# A nanobody against a Leptospira DUF1801 protein

The target was the DUF1801 domain-containing protein from Leptospira ognonensis.

Target sequence: MHKQTKMDLQNPMVAEVYFNYPVAIREKLLQLRALVLLVARQTEGVGRIEEGLRWGEPSFLTTESKSGSTIRVHTVKNHPNQYAMYFNCKTDLINRFHQKYPTKLKFSGNRAILFELDEEIPLEIVKECITEALTYNLKKSKK

Starting nanobody, numbered sequentially rather than by an antibody scheme: QVQLVESGGGLVQPGRSLRLSCAASGYTLKNALSAWYRQAPGKQRELVASILSPSLITYADSVKGRFTISRDNGKNTVYLQMNSLKPEDTAVYYCNVNFGAYWGQGTQVTVSS

Here is the predicted structure of the unmutated complex.
């Protein structure tokens, strides 16, 4: 006797959004999700991540610690083979990432890192970007 | 449809070893965070070990040096080798993918003299 494994996120509205993505996109967005949560667990000062929706898109907030800036993951309009990690456009995060990784990452404006479905996520580089976002206010508070 | 099937649990004497397996279907483990959690009676579920890549492995302090997590991408299976088992390792062990996105049904491990 076996039981089909269901997606079991604490927030069922967030789980439904992930479930409704096309399968290939969903797998990649769940990989980005896992990376955000892994970085949060491993990074002092970040604490628990609140997962929710912003404009219907999966979002990651540091509401408990207030250590960082919001991260979102979603698709890219009119580009069915792309997905993205989005950052608050009022931060300088994308400018920092562009200067540090001008040829290793792809960007959209001042708000997103773009990914292609047929490419591997550069895990170490994206971990560094997530760390910068999740600790954004910790580094600002150091004078 | 995603299925995670754990196996390898059982009753063993202290100091012995067990190897847990979690075979996945409907989801590719190669690029996923795979983890083992455990829950003892009356306790909260706790992380035991996780693996995203060979260079990104985490262990709980209580199992470091005794347990080893590994993944065989060809078999789409993650393992937990549990050596030098202690009575406090007694728990239901759960396979997990991507921080709670998918859970197995669990396998009982009992360490008793």
């Amino acid at each position: 006797m076996h039981k089909q494994t269901k997606m079991d996120l604490q927030n069922p509205m967030v789980a439904e959004v992930y479930f409704n993505y096309p399968v290939a996109i969903r797998e990649k967005l769940l990989q980005l999700r896992a990376l955000v949560l892994l970085v949060a667990r491993q990074t002092e000062g970040v604490g628990r991540i609140e997962e929710g929706l912003r404009w219907g898109e999966p979002s990651f907030l540091t509401t408990e610690s207030k250590s960082g800036s919001t991260i979102r993951v979603h698709t890219v309009k009119n580009h069915p083979n792309q997905y993205a990690m989005y950052f608050n456009c009022k931060t300088d995060l994308i400018n920092r990432f562009h200067q540090k990784y001008p040829t290793k990452l792809k960007f959209s404006g001042n708000r997103a890192i773009l990914f292609e479905l047929d490419e591997e996520i550069p895990l170490e580089i994206v971990k560094e970007c997530i760390t910068e976002a999740l600790t954004y206010n910790l580094k600002k508070s150091k004078k | 449809q995603v299925q995670l099937v754990e196996s390898g649990g059982g009753l063993v004497q202290p100091g012995r070893s067990l190897r847990l397996s979690c075979a996945a279907s409907g989801y590719t483990l190669k690029n996923a965070l795979s983890a083992w959690y455990r829950q003892a009676p009356g306790k909260q579920r706790e992380l035991v070990a996780s693996i995203l890549s060979p260079s990104l492995i985490t262990y709980a302090d209580s199992v470091k040096g005794r347990f080893t997590i590994s993944r065989d991408n060809g078999k789409n299976t993650v393992y937990l080798q549990m050596n030098s088992l202690k009575p406090e390792d007694t728990a239901v062990y759960y396979c997990n993918v991507n921080f709670g996105a998918y859970w197995g049904q669990g396998t009982q491990v009992t360490v008793s003299s």

Every verdict on binding, like every structure, came from a prediction of the interface rather than a measurement.

1. The first design made the substitutions Ser55Thr/Ala101Val in the starting nanobody. Ser55, in CDR2, only grazed target Glu124, while Ala101, in CDR3, shared a backbone-to-backbone hydrogen bond with target Asp8. The modelled interface improved, and this design became the reference, the best so far and the base for further changes. Thr55 hydrogen-bonded to target Glu124, and Val101 kept the backbone bond while reaching target Met7 and Leu30. Binder Leu33 also met target Leu38. Extra nonpolar burial and the new hydrogen bond may both have helped.

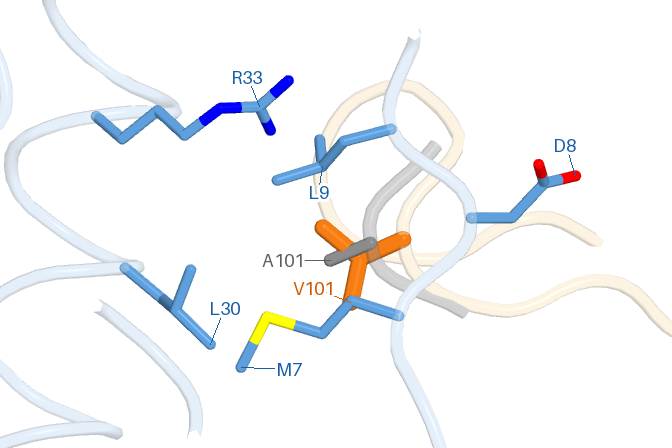
Ala101Val is shown with the old side chain in gray, the new one in orange, and target Met7, Asp8, Leu9, Leu30 and Arg33 in blue. Each close-up shows one of several predicted models, with close polar atoms joined by dashes; the text counts only contacts that most of the models share.

2. Asn98Tyr/Phe99Tyr changed adjacent CDR3 residues. Asn98 had a backbone hydrogen bond to target Arg33 and touched target Ala34, and Phe99 lay against Ala34, Leu37, Leu38 and Arg41 on a target helix. The pair was predicted to destabilize the complex greatly and was dropped. The nanobody could not be placed reliably, so there were no new contacts to interpret. Position 99 gained only a hydroxyl, which made the bulky ring at 98 the likelier cause.

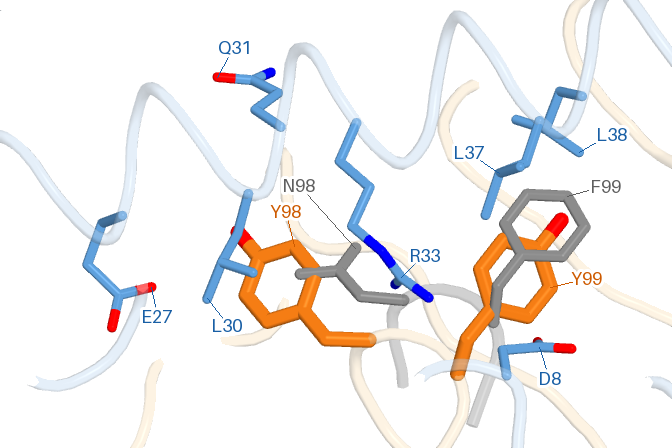
Asn98Tyr/Phe99Tyr is shown with target residues including Leu30, Arg33, Leu37 and Leu38.

3. Pro54Ser/Asn98Tyr replaced a CDR2 proline that had no lasting target contact, along with the asparagine beside target Arg33 and Ala34. A large predicted loss followed, and the reference stood. Again no dependable binding mode emerged. The shared Tyr98 suggested a lack of room where CDR3 approached the helix, although removing proline could also have loosened CDR2.

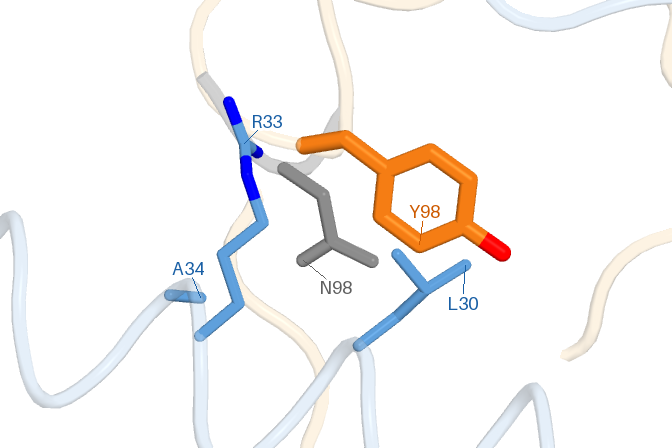
Asn98Tyr is overlaid on the reference pose beside target Leu30, Arg33 and Ala34.

4. Ser34Val/Phe99Tyr altered a CDR1 serine with no regular partner on the target, and the ring that covered target Ala34, Leu37, Leu38 and Arg41. The modelled interface was essentially unchanged in quality, and neither substitution was kept. Val34 also stayed out of steady contact. Tyr99 retained the nonpolar contacts, lost target Arg41 and made a backbone hydrogen bond to target Arg33. Either aromatic ring seemed to fit here, adding to the suspicion of Tyr98 in design 2.

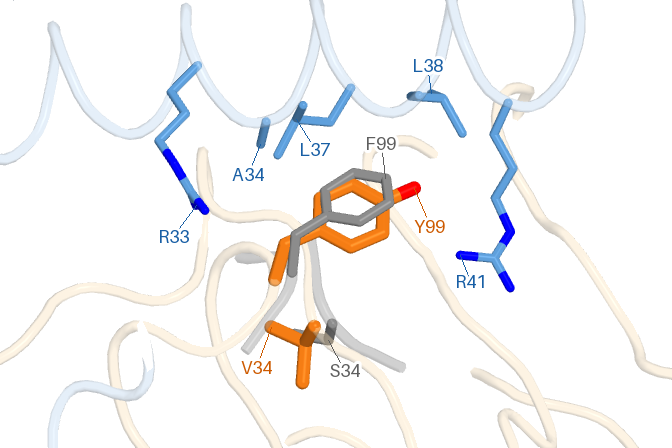
Ser34Val/Phe99Tyr appears with target Arg33, Ala34, Leu37, Leu38 and Arg41.

5. In Ala32Lys/Asn98Tyr, the CDR1 alanine had no persistent target contact, whereas the asparagine met target Arg33 and Ala34. The modelled interface deteriorated sharply, and the design was discarded. Its position on the target was uncertain. Tyr98 had now accompanied a large loss with three different partners, making it the simplest explanation and leaving the effect of Lys32 unknown.

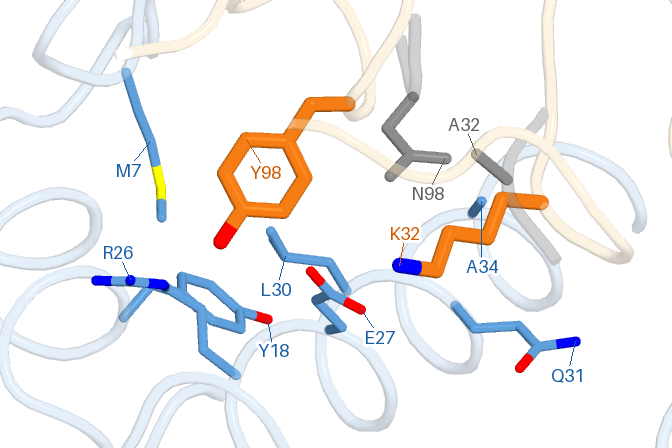
Ala32Lys/Asn98Tyr is superimposed on the reference pose near target Glu27, Leu30, Gln31 and Ala34.

6. Tyr27Glu/Leu52Tyr changed CDR1 and CDR2 together. Binder Tyr27 had rested against target Glu27 and Leu30, and Leu52 against target Leu38 and Leu123. The result was a large predicted loss, so the reference stayed. No trustworthy arrangement of the complex was found. The new glutamate may have been repelled by the target's Glu27, or Tyr52 may have been too large for the space between the target leucines.

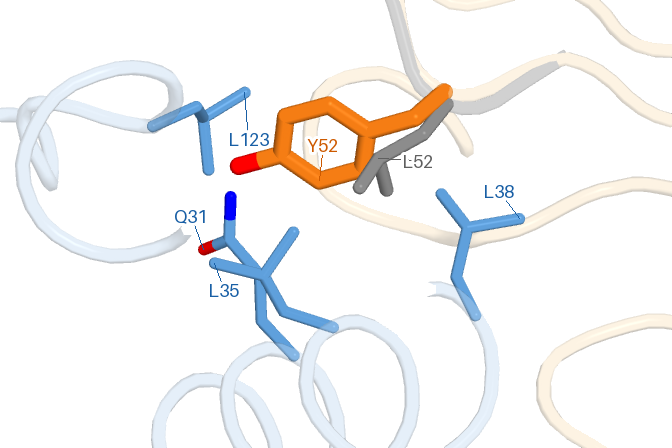
Leu52Tyr is laid over the reference pose with target Gln31, Leu35, Leu38 and Leu123.

7. Thr58Asp/Phe99Tyr replaced a CDR2 threonine that hydrogen-bonded to target Gln42, and the phenylalanine over target Ala34, Leu37, Leu38 and Arg41. The pair was predicted to stabilize the complex greatly, and both substitutions entered the reference. The nanobody shifted, with Asp58 lying against target Arg41 and Gln42 and forming a salt bridge to the arginine. Tyr99 kept the nonpolar patch and made a backbone hydrogen bond to target Arg33. New hydrogen bonds joined binder Tyr27 to target Glu27 and the backbone of binder Ile57 to target Gln42, while binder Lys30 lost its salt bridge to target Glu120. Since Tyr99 had brought no evident benefit in design 4, the charge pairing at 58 was the likelier driver, though it was not tested alone.

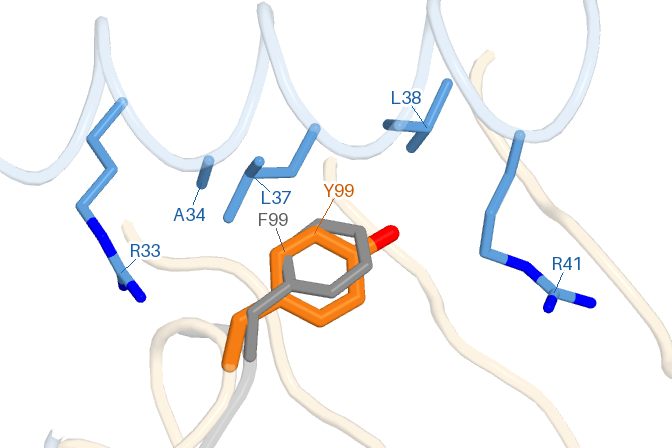
Phe99Tyr is drawn against target Arg33, Ala34, Leu37, Leu38 and Arg41.

8. Ser50Gly/Thr55His lay within CDR2, where Ser50 brushed target Leu38 and Thr55 hydrogen-bonded to target Glu124. The modelled interface deteriorated, and the reference was retained. Gly50 made no steady contact, and His55 only skimmed the glutamate. The backbone bond from binder Asn31 to target Gln31 also disappeared, though some nonpolar contacts formed elsewhere. A small hydroxyl side chain probably suited target Glu124 better than an imidazole ring, and glycine may have added unhelpful flexibility.

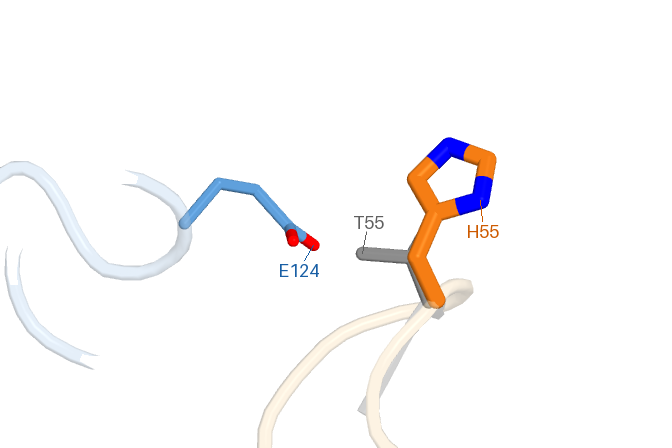
Thr55His is shown next to target Glu124.

9. Leu33Val/Thr55Ser shortened a CDR1 leucine touching target Ala34 and Leu38, and the threonine bonded to target Glu124. Predicted stability stayed about level, so the reference did not change. Ser55 preserved the hydrogen bond, suggesting that the hydroxyl mattered more than threonine's methyl group. In a shifted pose, Val33 reached only target Ala34, but binder Leu52 picked up target Leu38, perhaps in compensation. Binder Tyr27 lost its contacts with target Glu27 at no evident net cost.

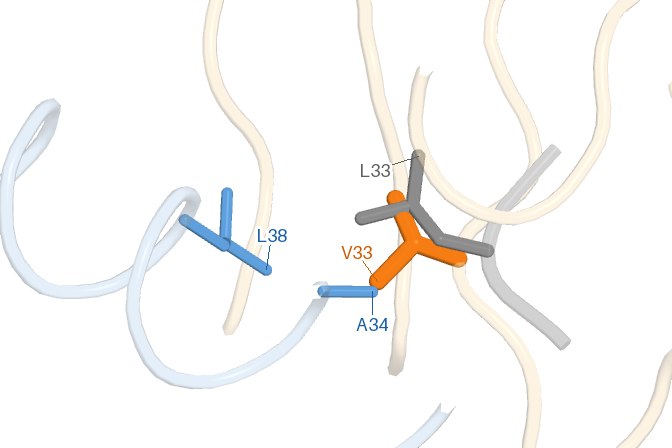
Leu33Val is shown beside target Ala34 and Leu38.

10. Asp58Gln/Tyr99Ile exchanged the salt-bridge partner of target Arg41 and the ring over target Ala34, Leu37 and Leu38. This was predicted to destabilize the complex severely and was not carried forward. The model settled on no reliable placement. Glutamine lacks aspartate's charge and isoleucine lacks tyrosine's broad, flat face, so either substitution could have been responsible.

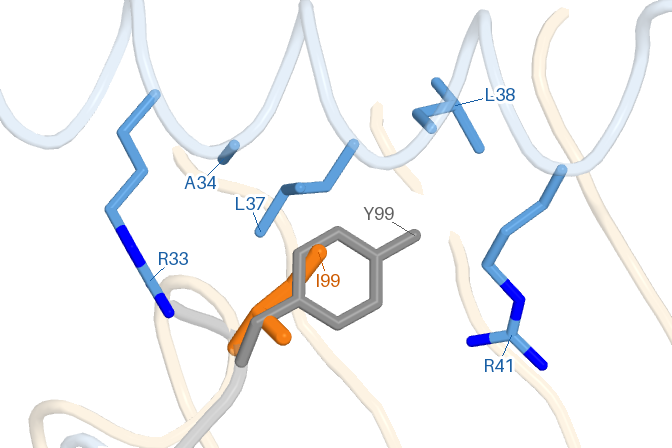
Tyr99Ile appears with target Arg33, Ala34, Leu37, Leu38 and Arg41.

11. Tyr27Met/Val101Ile replaced the tyrosine that touched and hydrogen-bonded to target Glu27, and a valine then contacting target Met7. The predicted loss was large, and the reference held. Met27 had no lasting contact, while Ile101 lay against target Leu9 and Phe19. Backbone hydrogen bonds from binder Asn31 to target Gln31 and from binder Tyr99 to target Arg33 were lost. The larger isoleucine may have displaced CDR3, but its effect could not be separated from removal of the tyrosine.

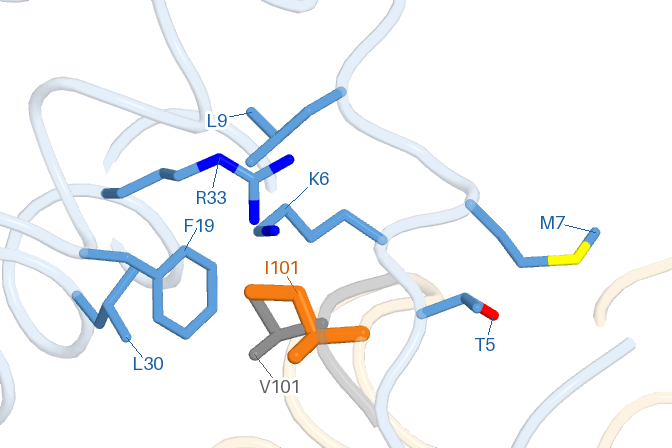
Val101Ile is drawn among target residues including Met7, Leu9, Phe19 and Leu30.

12. Leu52Ile/Tyr102His changed a CDR2 leucine that now touched target Leu35 and Leu123, and a CDR3 tyrosine resting on target Gln4. There was a predicted gain, and this design became the reference. Ile52 kept those leucine contacts and added target Leu38, whereas His102 had no steady partner. Binder Val101 regained target Leu30, and binder Asn31 lost its backbone bond to target Gln31. Isoleucine's branching plausibly fitted the leucine cluster better, although His102 may have helped indirectly.

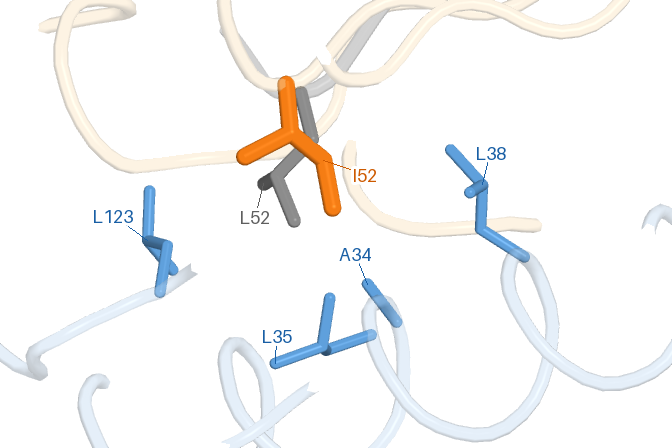
Leu52Ile is shown with target Ala34, Leu35, Leu38 and Leu123.

13. Leu33Ile/Thr55Arg altered the leucine against target Ala34 and Leu38, and the threonine hydrogen-bonded to target Glu124. The modelled interface deteriorated greatly, and both substitutions were rejected. No credible docked structure remained to explain why. Arginine can pair with glutamate, but it may have been too long for a site that accepted serine and threonine. Branching nearer the backbone at 33 could also have disturbed the packing.

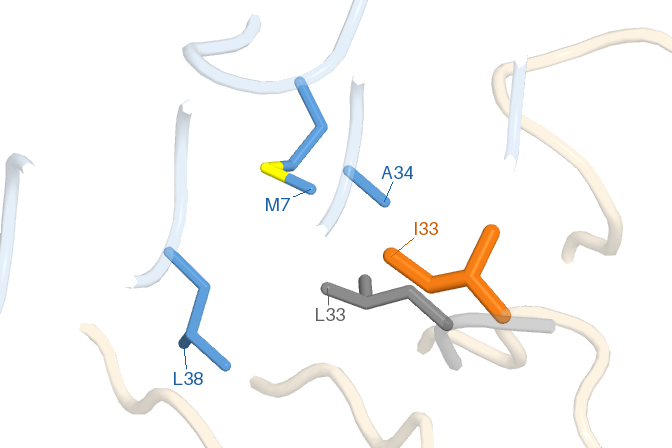
Leu33Ile is shown near target Met7, Ala34 and Leu38.

14. Thr55Ser/Tyr99Val trimmed the partner of target Glu124 and the tyrosine spanning target Ala34, Leu37 and Leu38. A large predicted loss left the reference in place. Ser55 kept its hydrogen bond, and Val99 kept the backbone bond to target Arg33, but of the nonpolar patch it reached only target Leu37. Because Ser55 had been tolerated in design 9, poorer coverage of the helix at 99 was the probable cause.

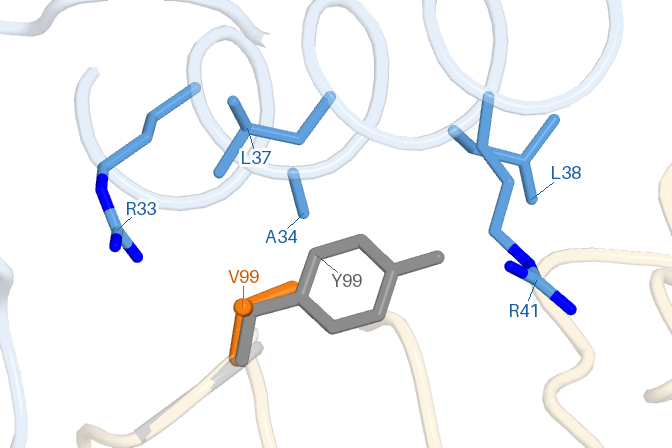
Tyr99Val is drawn with target Arg33, Ala34, Leu37, Leu38 and Arg41.

15. Leu56Phe/Tyr99Val enlarged a CDR2 leucine lying against target Leu123 and Lys127, and replaced the same tyrosine on the helix. The combination was predicted to destabilize the complex strongly and was set aside. Phe56 added target Glu124 to the old contacts, but Val99 again missed target Ala34 and Leu38. Binder Tyr27 let go of target Glu27, and binder Leu33 of target Leu38. A ring at 56 apparently could not make up for the one removed at 99.

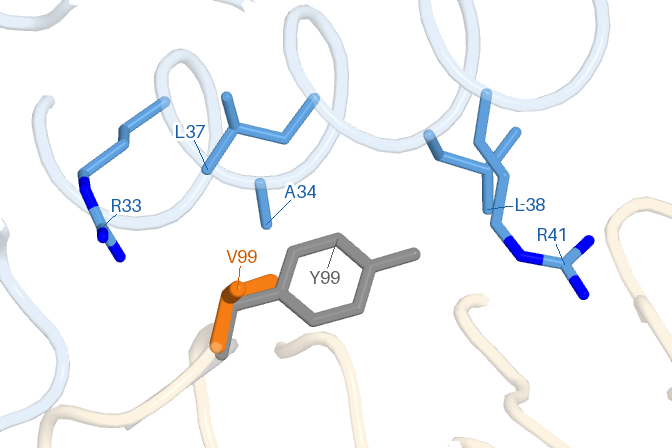
Tyr99Val is shown alongside target Arg33, Ala34, Leu37, Leu38 and Arg41.

16. Asn31Ser/Leu56Trp replaced a CDR1 asparagine in marginal contact with target Gln31 and Glu120, and the leucine on target Leu123 and Lys127. The outcome was a predicted loss, and the reference was kept. Ser31 made a backbone hydrogen bond to target Gln31 and touched target Leu123. Trp56 spread over target Leu35, Leu38, Val39 and Lys127 and hydrogen-bonded to target Gln42. These added contacts did not explain the result. Binder Leu33 and Leu47 did lose target Leu38 and Arg41, respectively, so the bulky indole may have disturbed the fit elsewhere.

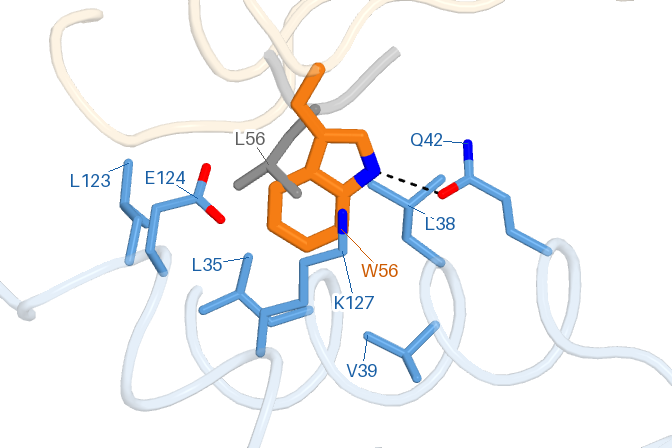
Leu56Trp appears among target residues including Leu35, Leu38, Val39, Gln42 and Lys127.

17. Leu56Met/Tyr99Asn changed the leucine beside target Leu123 and Lys127, and the tyrosine over target Ala34, Leu37 and Leu38. The modelled interface deteriorated steeply, and the design was not adopted. The nanobody moved, and Met56 additionally reached target Leu35, Leu38 and Glu124. Asn99 left the nonpolar patch and hydrogen-bonded to target Leu9, Leu30 and Arg33, while binder Asn98 lost its backbone bond to that arginine. Polar groups must give up water to pair at an interface, so the new bonds probably did not repay the lost aromatic packing.

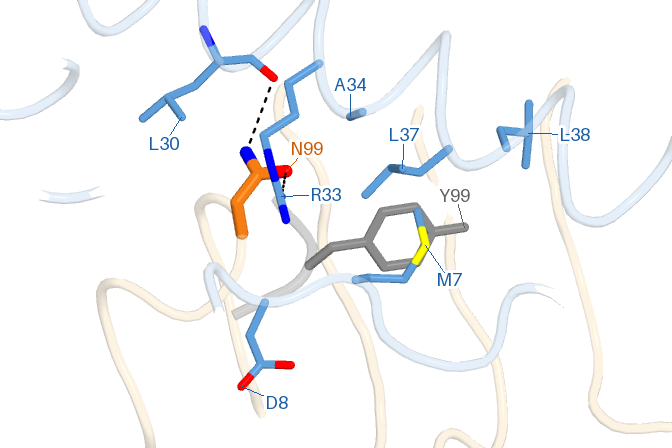
Tyr99Asn is shown with target residues including Leu30, Arg33, Ala34, Leu37 and Leu38.

The best design overall was design 12, which carried Leu52Ile/Ser55Thr/Thr58Asp/Phe99Tyr/Ala101Val/Tyr102His. It represented a large predicted gain over the start, and its interface was modelled with confidence.

Final sequence: QVQLVESGGGLVQPGRSLRLSCAASGYTLKNALSAWYRQAPGKQRELVASIISPTLIDYADSVKGRFTISRDNGKNTVYLQMNSLKPEDTAVYYCNVNYGVHWGQGTQVTVSS

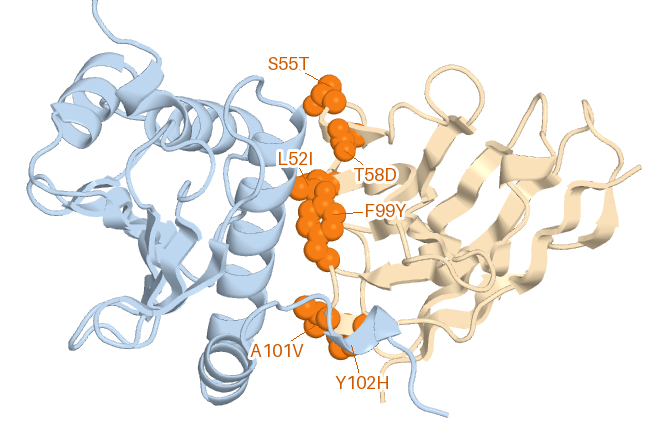
The whole final complex is shown with the target in pale blue, the binder in pale orange, and the side chains that differ from the start as orange spheres.

The predictions favored a binder that covered the target's nonpolar helical surface at Ala34, Leu35, Leu37, Leu38 and Leu123. On the binder, that meant an aromatic ring at 99, with aliphatic side chains at 33, 52 and 56, best represented by leucine, isoleucine and leucine. Valine at 101 extended the coverage to target Leu30. Around this core, the models favored aspartate at 58 opposite target Arg41, a small hydroxyl side chain at 55 for target Glu124, and asparagine at 98, where the CDR3 backbone bonded to target Arg33. Binder Tyr27 was best left in place, and the framework contributed through Arg45 and Trp103 near target Asp8 and Leu47 against target Arg41.

The predictions most consistently disfavored tyrosine at binder position 98 and a nonaromatic residue at 99. Designs with histidine or arginine at 55, tyrosine at 52, or a replacement for Leu56 also lost ground, although paired substitutions left the individual blame uncertain. Additional contacts alone did not ensure a predicted gain when existing packing on the target helix was lost.